Biochemist: This site on a GIY-YIG domain-containing protein mixes charged side chains with exposed aromatic and aliphatic ones. How does an antibody cover the greasy parts while compensating the charges for the water they lose?

The target sequence is: MEEGWLYIVCNKRNGTLYLGVTSHLQQRIWQHREGLIEGFSKKYGCSRLVWTQHFSNLHDARQREWQMKKWKRAWKIELIEKDNPGWRDLWDDLNR

The starting antibody Fv is: VH: QVQLQESGPGLVKPSQTLSLTCSFSGFSLSTIGMGVGWIRQPSGKGLEWLAYIGYNDAKNYNPSLKSRLTISKDTSKNQVSLKITSVTAADTAVYFCARRLNDYYDYWGQGTLVTVSS VL: DIQMTQSTSSLSASVGDRVTITCRASQRINGNLAWYQQKPGKAVKLLISYASSLQSGVPSRFSGSGSGTDYTLTISSLQQEDFATYFCQQSVGGPYTFGQGTKLEIK

Structure prediction before any mutation:
């Protein structure tokens, strides 16, 4: 089964959030940073990776995405700040 | 192979500081989403979450114990430390460290017994 | 603090039985729940994350379900090695509390 990543990109600290799922995290974040993904995230400039979670199977990542889309904004912010209170762009950590 | 091992003093006198070290292998605290947490279990009782520290130096403490807890890491040595000040008999427990991957603890150490006694 | 209640502290069952262990949160946790297995002298094992996601290497007879405040762990056909204590844990907010445990014993 194909693995998956759930991720949040934003345009700034406490800014617009975009929740996404992919089977190829590094490539997907590069596409966001290059403005190559049409839609909401491009419209609001969401390119800073601030949170991500790995799943051994893409179905579980999609189920988690579906759950989290129903969350209040405050819960998503708390989730980011649990492990990334500084809202650092995690892109460089992907490129080690 | 992910492995974690706790080390501690075994016996600590009341009012002193309990120092615990978690040494781990098979993962790095510099990896996104990685962290280490501490959980304890008094004899015959349930599990009590104490604290965790994340790859991004994020720290979280059990609020009921926060004034007594300090968690720290040494990423280059693959170690996480926990200190508990002003211990009493209520701090007697088996202490576990565990790898936190995002929100959950997927690999645990075997635990180390700490007894607080005069 | 979010309280996690496992209403049954001990449960007796036979090999081959279908077993359900329940966990209730004092407020909505919306799938932010894990299940763990503890046996004496062994490291604690994560079974289920996010209420229903089976951890790698865990037998498929284990499954998790639930939403909101009510969650269950199911073992579809109990095996000898499944006799253990099972804990739930919420991951919404600190303290990240555990249920008190359900001990599954051989009948």
């Amino acid at each position: 089964m194909e693995e998956g990543w759930l991720y949040i990109v934003c345009n700034k600290r406490n800014g617009t959030l975009y929740l996404g799922v992919t089977s190829h995290l590094q490539q997907r974040i590069w596409q966001h940073r290059e403005g190559l993904i049409e839609g909401f995230s491009k419209k609001y400039g969401c390119s800073r990776l601030v949170w991500t979670q790995h799943f051994s199977n893409l179905h579980d990542a999609r189920q988690r995405e579906w759950q989290m889309k129903k969350w209040k904004r405050a819960w998503k912010i708390e989730l980011i700040e649990k492990d990334n209170p500084g809202w650092r762009d995690l892109w460089d950590d992907l490129n080690r | 192979q992910v492995q974690l091992q706790e080390s501690g003093p075994g016996l600590v006198k009341p009012s002193q500081t309990l120092s615990l070290t978690c040494s781990f292998s098979g993962f790095s605290l510099s990896t996104i989403g990685m962290g280490v947490g501490w959980i304890r279990q008094p004899s015959g009782k349930g599990l009590e979450w104490l604290a965790y520290i994340g790859y991004n130096d994020a720290k979280n403490y059990n609020p009921s114990l926060k004034s007594r807890l300090t968690i720290s890491k040494d990423t280059s040595k693959n170690q996480v430390s926990l200190k508990i000040t002003s211990v009493t008999a209520a701090d007697t427990a088996v202490y576990f460290c565990a790898r936190r991957l995002n929100d959950y603890y997927d690999y645990w150490g075997q635990g180390t017994l700490v007894t607080v006694s005069s | 603090d979010i309280q996690m209640t496992q209403s049954t502290s001990s449960l007796s069952a036979s090999v081959g039985d279908r077993v359900t262990i329940t966990c209730r949160a004092s407020q909505r946790i919306n799938g932010n729940l894990a299940w763990y297995q503890q046996k004496p002298g062994k490291a604690v094992k994560l079974l289920i994350s996010y209420a229903s996601s089976l951890q790698s290497g865990v037998p498929s007879r284990f499954s998790g379900s639930g939403s909101g405040t009510d969650y269950t762990l199911t073992i579809s056909s109990l095996q000898q090695e499944d006799f253990a204590t099972y804990f739930c844990q919420q991951s919404v907010g600190g303290p990240y509390t555990f249920g008190q445990g359900t001990k599954l014993e051989i009948k």

Structural biologist: We can compare variants, each made from the current lead, meaning the best design so far. All structures and binding outcomes here are computed, not measured. Numbering runs sequentially along each chain and follows no antibody convention.

Biochemist: Does the variant with heavy-chain N60W + N102L and light-chain N30K enhance binding?

Structural biologist: No, predicted binding falls sharply. In the starting design, heavy-chain Asn60 grazes target Lys82, heavy-chain Asn102 rests against target Gln53, and light-chain Asn30 lies against target Trp75. The variant has no reliable placement, so I cannot single out a cause.

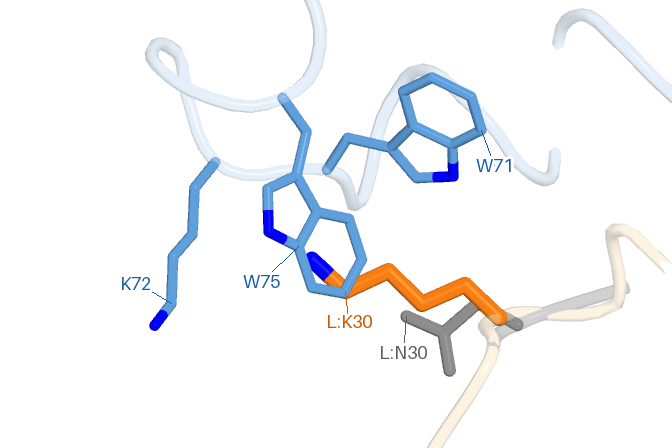
Light-chain N30K laid onto the earlier pose, with the old side chain gray, the new one orange, and target Trp71, Lys72 and Trp75 blue. Here and below, any dashes link polar atoms that lie close in one sampled model; only those that persist from model to model count as bonds in the text.

Biochemist: How does heavy-chain Y55R alter the interaction?

Structural biologist: The predicted interaction is greatly diminished. Tyr55, in CDR-H2, lies against target Leu90, and with arginine the binding geometry becomes uncertain. A flexible, charged side chain may be a poor substitute for a ring beside that leucine.

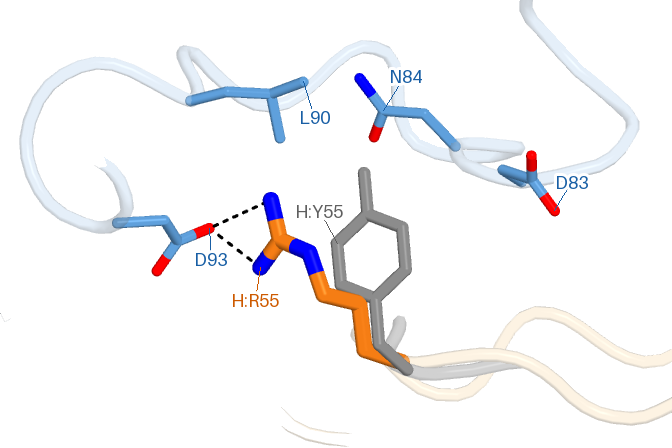
Heavy-chain Y55R with target Asp83, Asn84, Leu90 and Asp93.

Biochemist: With heavy-chain D103L, would the complex be more or less stable?

Structural biologist: Far less stable, as modelled. Asp103, in CDR-H3, forms a salt bridge with target Lys82. The variant gives no trustworthy structure, but leucine cannot pair with a charge, which plausibly accounts for the loss.

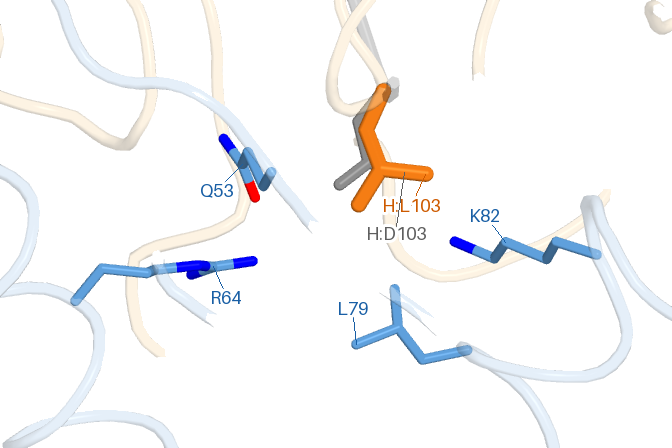
Heavy-chain D103L laid onto the earlier pose, with target Gln53, Arg64, Leu79 and Lys82.

Biochemist: How would heavy-chain L101R with light-chain S91G + G94V change the interaction?

Structural biologist: They are predicted to strengthen it, and this becomes the current lead. In CDR-H3, Leu101 has no persistent contact, whereas the longer, polar arginine lies against target His54 and hydrogen-bonds to it. In CDR-L3, position 91 loses its backbone hydrogen bond to target Lys82, and position 94 has no steady partner before or after.

Elsewhere, heavy-chain Ile32 gains contact with target Trp5, and heavy-chain Tyr52 shifts its hydrogen bond from the target's Lys82 backbone to Asp83. The arginine is a tempting explanation, but its effect is not isolated.

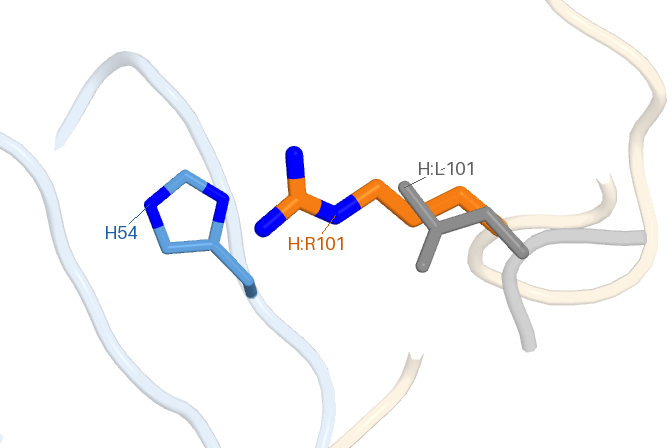
Heavy-chain L101R with target His54.

Biochemist: Does heavy-chain A58V enhance binding?

Structural biologist: Yes, predicted binding improves, and the mutation is carried forward. Ala58, in CDR-H2, touches target Asp83, while valine reaches Pro85 as well. The branched side chain probably fills a little more space against the proline's nonpolar ring.

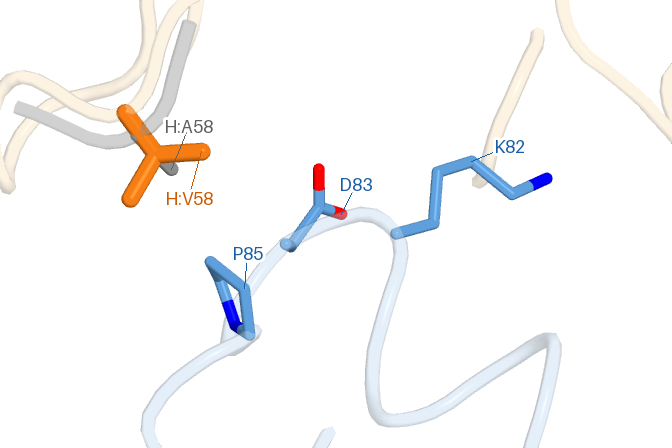
Heavy-chain A58V with target Lys82, Asp83 and Pro85.

Biochemist: What does heavy-chain D103N do to the interaction?

Structural biologist: It greatly diminishes the computed interaction. In the current lead, Asp103 hydrogen-bonds to target Gln53 besides pairing with target Lys82. Asparagine keeps roughly the same shape and can still hydrogen-bond, yet no dependable complex emerges. Taken with the leucine result, this suggests that the negative charge matters.

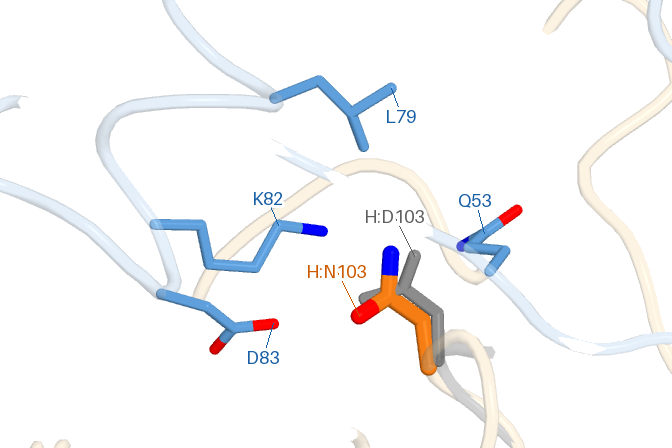
Heavy-chain D103N laid onto the earlier pose, with target Gln53, Leu79, Lys82 and Asp83.

Biochemist: Would heavy-chain Y52I + N56G with light-chain N30D make the complex more or less stable?

Structural biologist: Much less stable, by prediction. Heavy-chain Tyr52 hydrogen-bonds to target Asp83, heavy-chain Asn56 bonds to that residue's backbone, and light-chain Asn30 contacts target Trp75. Isoleucine and glycine cannot offer side-chain hydrogen bonds, which may contribute, but the variant's arrangement is too uncertain to apportion blame.

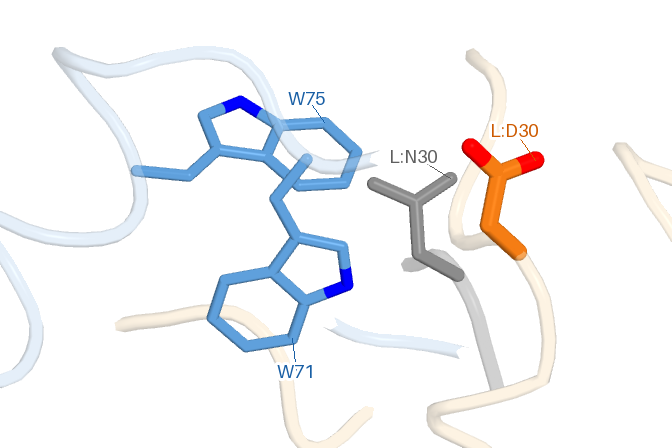
Light-chain N30D with target Trp71 and Trp75.

Biochemist: How would heavy-chain N56H + N102T with light-chain N32E change the interaction?

Structural biologist: They are expected to weaken it. At heavy-chain position 56, histidine trades the bond to the target's Asp83 backbone for bonds to Arg88 and Asp93. Heavy-chain Thr102 hydrogen-bonds to target Gln53 but lacks asparagine's bond to the target's His54 backbone. Light-chain Glu32 turns a hydrogen bond with target Arg64 into a salt bridge. These contacts look reasonable and do not explain the decline.

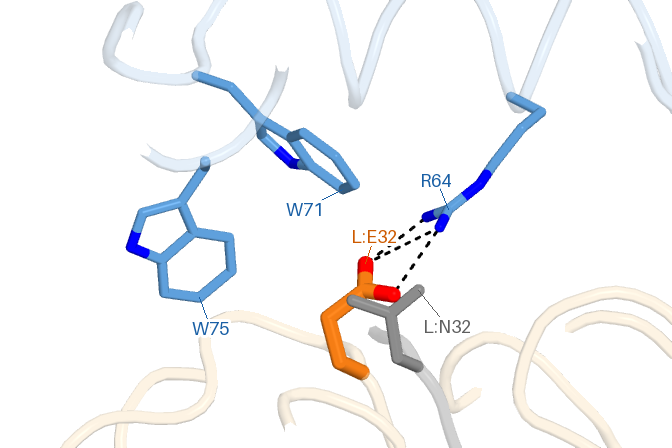
Light-chain N32E with target Arg64, Trp71 and Trp75.

Biochemist: Does heavy-chain N56S with light-chain N32S + Y50A enhance binding?

Structural biologist: No, it reduces predicted binding. Both serines preserve the asparagines' hydrogen bonds, although light-chain position 32 loses contact with target Trp71. Tyr50, in CDR-L2, bonds to target Gln53 and lies against target Phe55 and Arg64, while alanine offers only a backbone bond to target Gln67. Lost packing is a likely cost of these smaller residues.

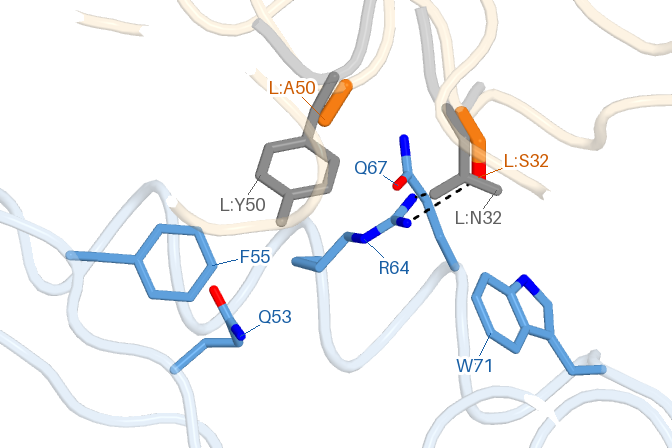
Light-chain N32S + Y50A with target Gln53, Phe55, Arg64, Gln67 and Trp71.

Biochemist: How does heavy-chain I32Q alter the interaction?

Structural biologist: The modelled interaction is severely diminished. Ile32, in CDR-H1, nestles among target Trp5, Thr52, Leu90 and Leu94. Glutamine hydrogen-bonds to target Thr52 and touches Asp93, but gives up the tryptophan and leucines. I infer that a polar bond cannot replace nonpolar coverage of this patch.

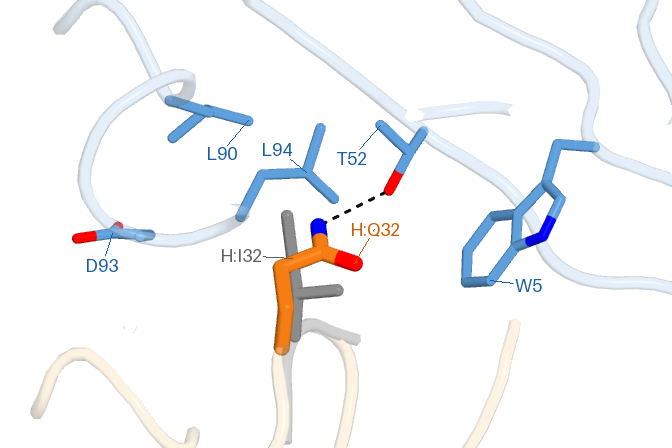
Heavy-chain I32Q with target Trp5, Thr52, Leu90, Asp93 and Leu94.

Biochemist: With heavy-chain N60A and light-chain V92F + V94S, is the complex more or less stable?

Structural biologist: About equally stable in the prediction, so the current lead stays. Heavy-chain position 60 loses its hydrogen bond to the target's Lys82 backbone. Light-chain position 92 loses its own backbone bond to that lysine, and position 94 loses a glancing contact. Light-chain Ser53 gains contact with target Asp60, so the losses may be either minor or offset.

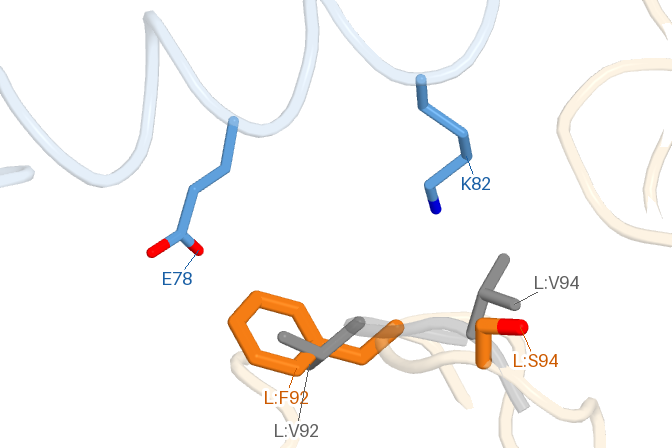
Light-chain V92F + V94S with target Glu78 and Lys82.

Biochemist: How would heavy-chain Y55K change the interaction?

Structural biologist: It is predicted to weaken it greatly. In the current lead, Tyr55 lies against target Asp93 and hydrogen-bonds to it. Lysine keeps the contact and forms a salt bridge, but heavy-chain Tyr52 and Asn56 lose their bonds to target Asp83. Since arginine also fares badly, the ring may help seat CDR-H2 in a way that a positive charge cannot.

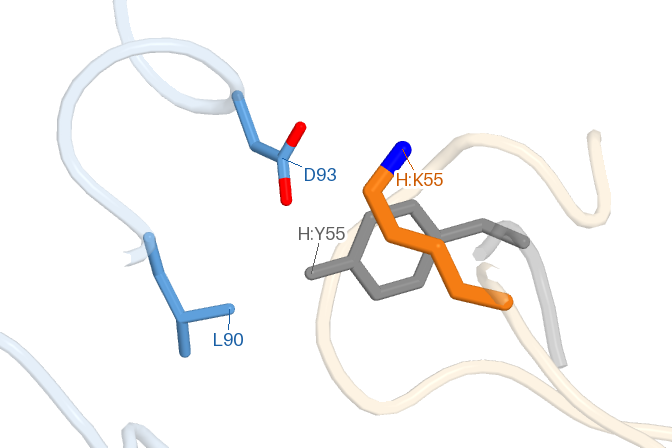
Heavy-chain Y55K with target Leu90 and Asp93.

Biochemist: Does heavy-chain I32F + light-chain V92E enhance binding?

Structural biologist: Yes, computed binding improves, making this the current lead. Heavy-chain Phe32 keeps contact with target Trp5, Thr52 and Leu94, exchanging Leu90 for Asp93. Light-chain Glu92 retains the backbone bond to target Lys82, though it sits near target Glu78, a potentially repulsive pairing. The light chain also gains packing against target Trp75, Gln53 and Asp60, while heavy-chain Val58 loses target Pro85.

Phenylalanine fits the idea of a nonpolar patch, but neither mutation can take the credit alone.

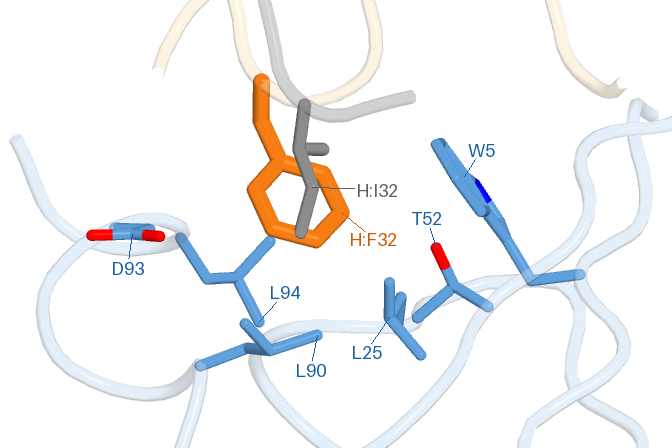
Heavy-chain I32F with target Trp5, Leu25, Thr52, Leu90, Asp93 and Leu94.

Biochemist: What happens to the interaction with heavy-chain N102L + light-chain N32Y?

Structural biologist: It is sharply diminished in the prediction. Heavy-chain Asn102 contacts target Gln53 and bonds to the target's His54 backbone, while light-chain Asn32 only brushes target Arg64 and Lys82. The variant cannot be placed with confidence. Leucine may forfeit the bond, or tyrosine may crowd the interface.

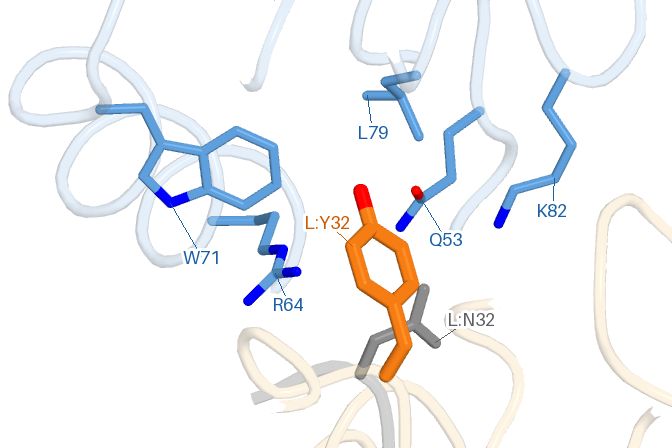
Light-chain N32Y with target Gln53, Arg64, Trp71, Leu79 and Lys82.

Biochemist: Would heavy-chain Y52Q leave the complex more or less stable?

Structural biologist: Less stable, as computed. Tyr52 both presses against target Asp83 and hydrogen-bonds to it, whereas glutamine finds no lasting partner. It probably lacks the reach and rigidity with which the ring presents its hydroxyl.

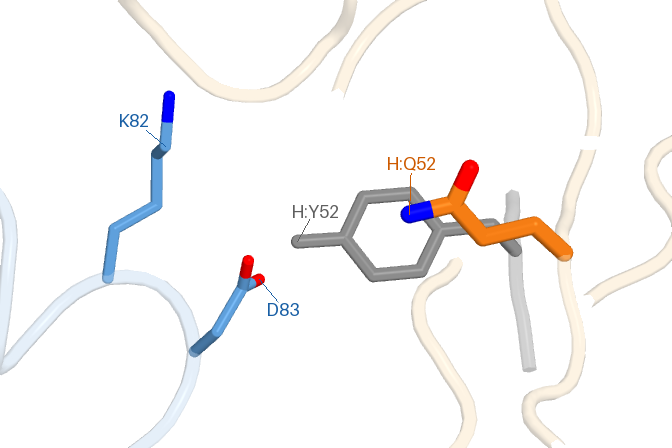
Heavy-chain Y52Q with target Lys82 and Asp83.

Biochemist: How would heavy-chain Y52R + D103S with light-chain N30K change the interaction?

Structural biologist: They are expected to weaken it greatly. They replace the tyrosine bonded to target Asp83, the aspartate paired with target Lys82, and the asparagine lying against target Trp71 and Trp75. No reliable structure shows the new contacts. Losing the aspartate's charge could be enough, judging from the single mutations there.

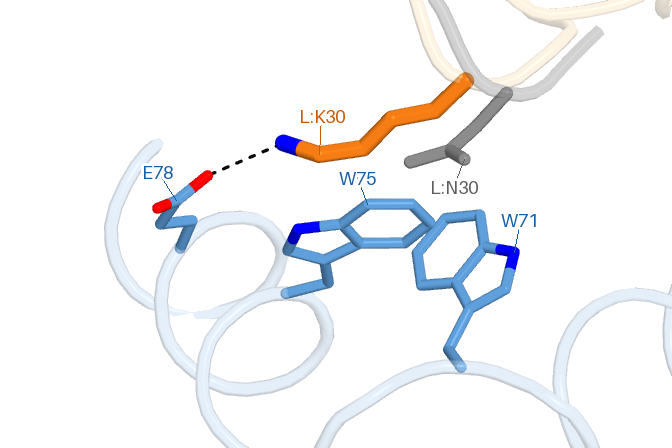
Light-chain N30K with target Trp71, Trp75 and Glu78.

Biochemist: Which design comes out best overall?

Structural biologist: The one carrying heavy-chain I32F + A58V + L101R and light-chain S91G + V92E + G94V. Its predicted binding is far better than the starting design's, and its interface is modelled with confidence.

Its sequence is: VH: QVQLQESGPGLVKPSQTLSLTCSFSGFSLSTFGMGVGWIRQPSGKGLEWLAYIGYNDVKNYNPSLKSRLTISKDTSKNQVSLKITSVTAADTAVYFCARRRNDYYDYWGQGTLVTVSS VL: DIQMTQSTSSLSASVGDRVTITCRASQRINGNLAWYQQKPGKAVKLLISYASSLQSGVPSRFSGSGSGTDYTLTISSLQQEDFATYFCQQGEGVPYTFGQGTKLEIK

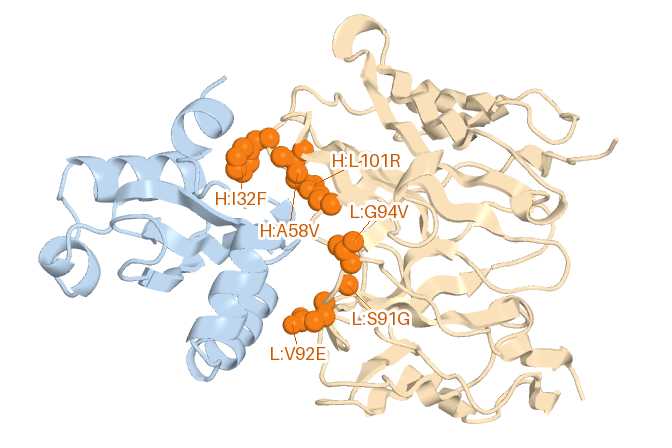
The whole final complex, with the target pale blue, the binder pale orange, and side chains that differ from the start as orange spheres.

Biochemist: So what does this target want from a binder?

Structural biologist: The predictions favor specific partners for the target's adjacent Lys82 and Asp83. Heavy-chain Asp103 supplies a negative charge for the lysine, while heavy-chain Tyr52 and Arg100 meet the aspartate, although no variant tests that arginine. They also favor a hydrophobic residue at heavy-chain position 32 against target Trp5 and Leu94, tyrosine at heavy-chain 55 beside target Asp93, and valine over alanine at heavy-chain 58.

Support is less direct for heavy-chain Arg101 and Asn102 near target His54, light-chain Tyr50 against target Phe55 and Arg64, and light-chain Asn30 against target Trp71 and Trp75, because those positions change only in combinations.

On the heavy chain, the predictions argue against neutralizing Asp103, putting glutamine at 32 or 52, or replacing Tyr55 with a positive residue. They favor keeping the aromatic and nonpolar packing, even where giving it up offers a new hydrogen bond or salt bridge.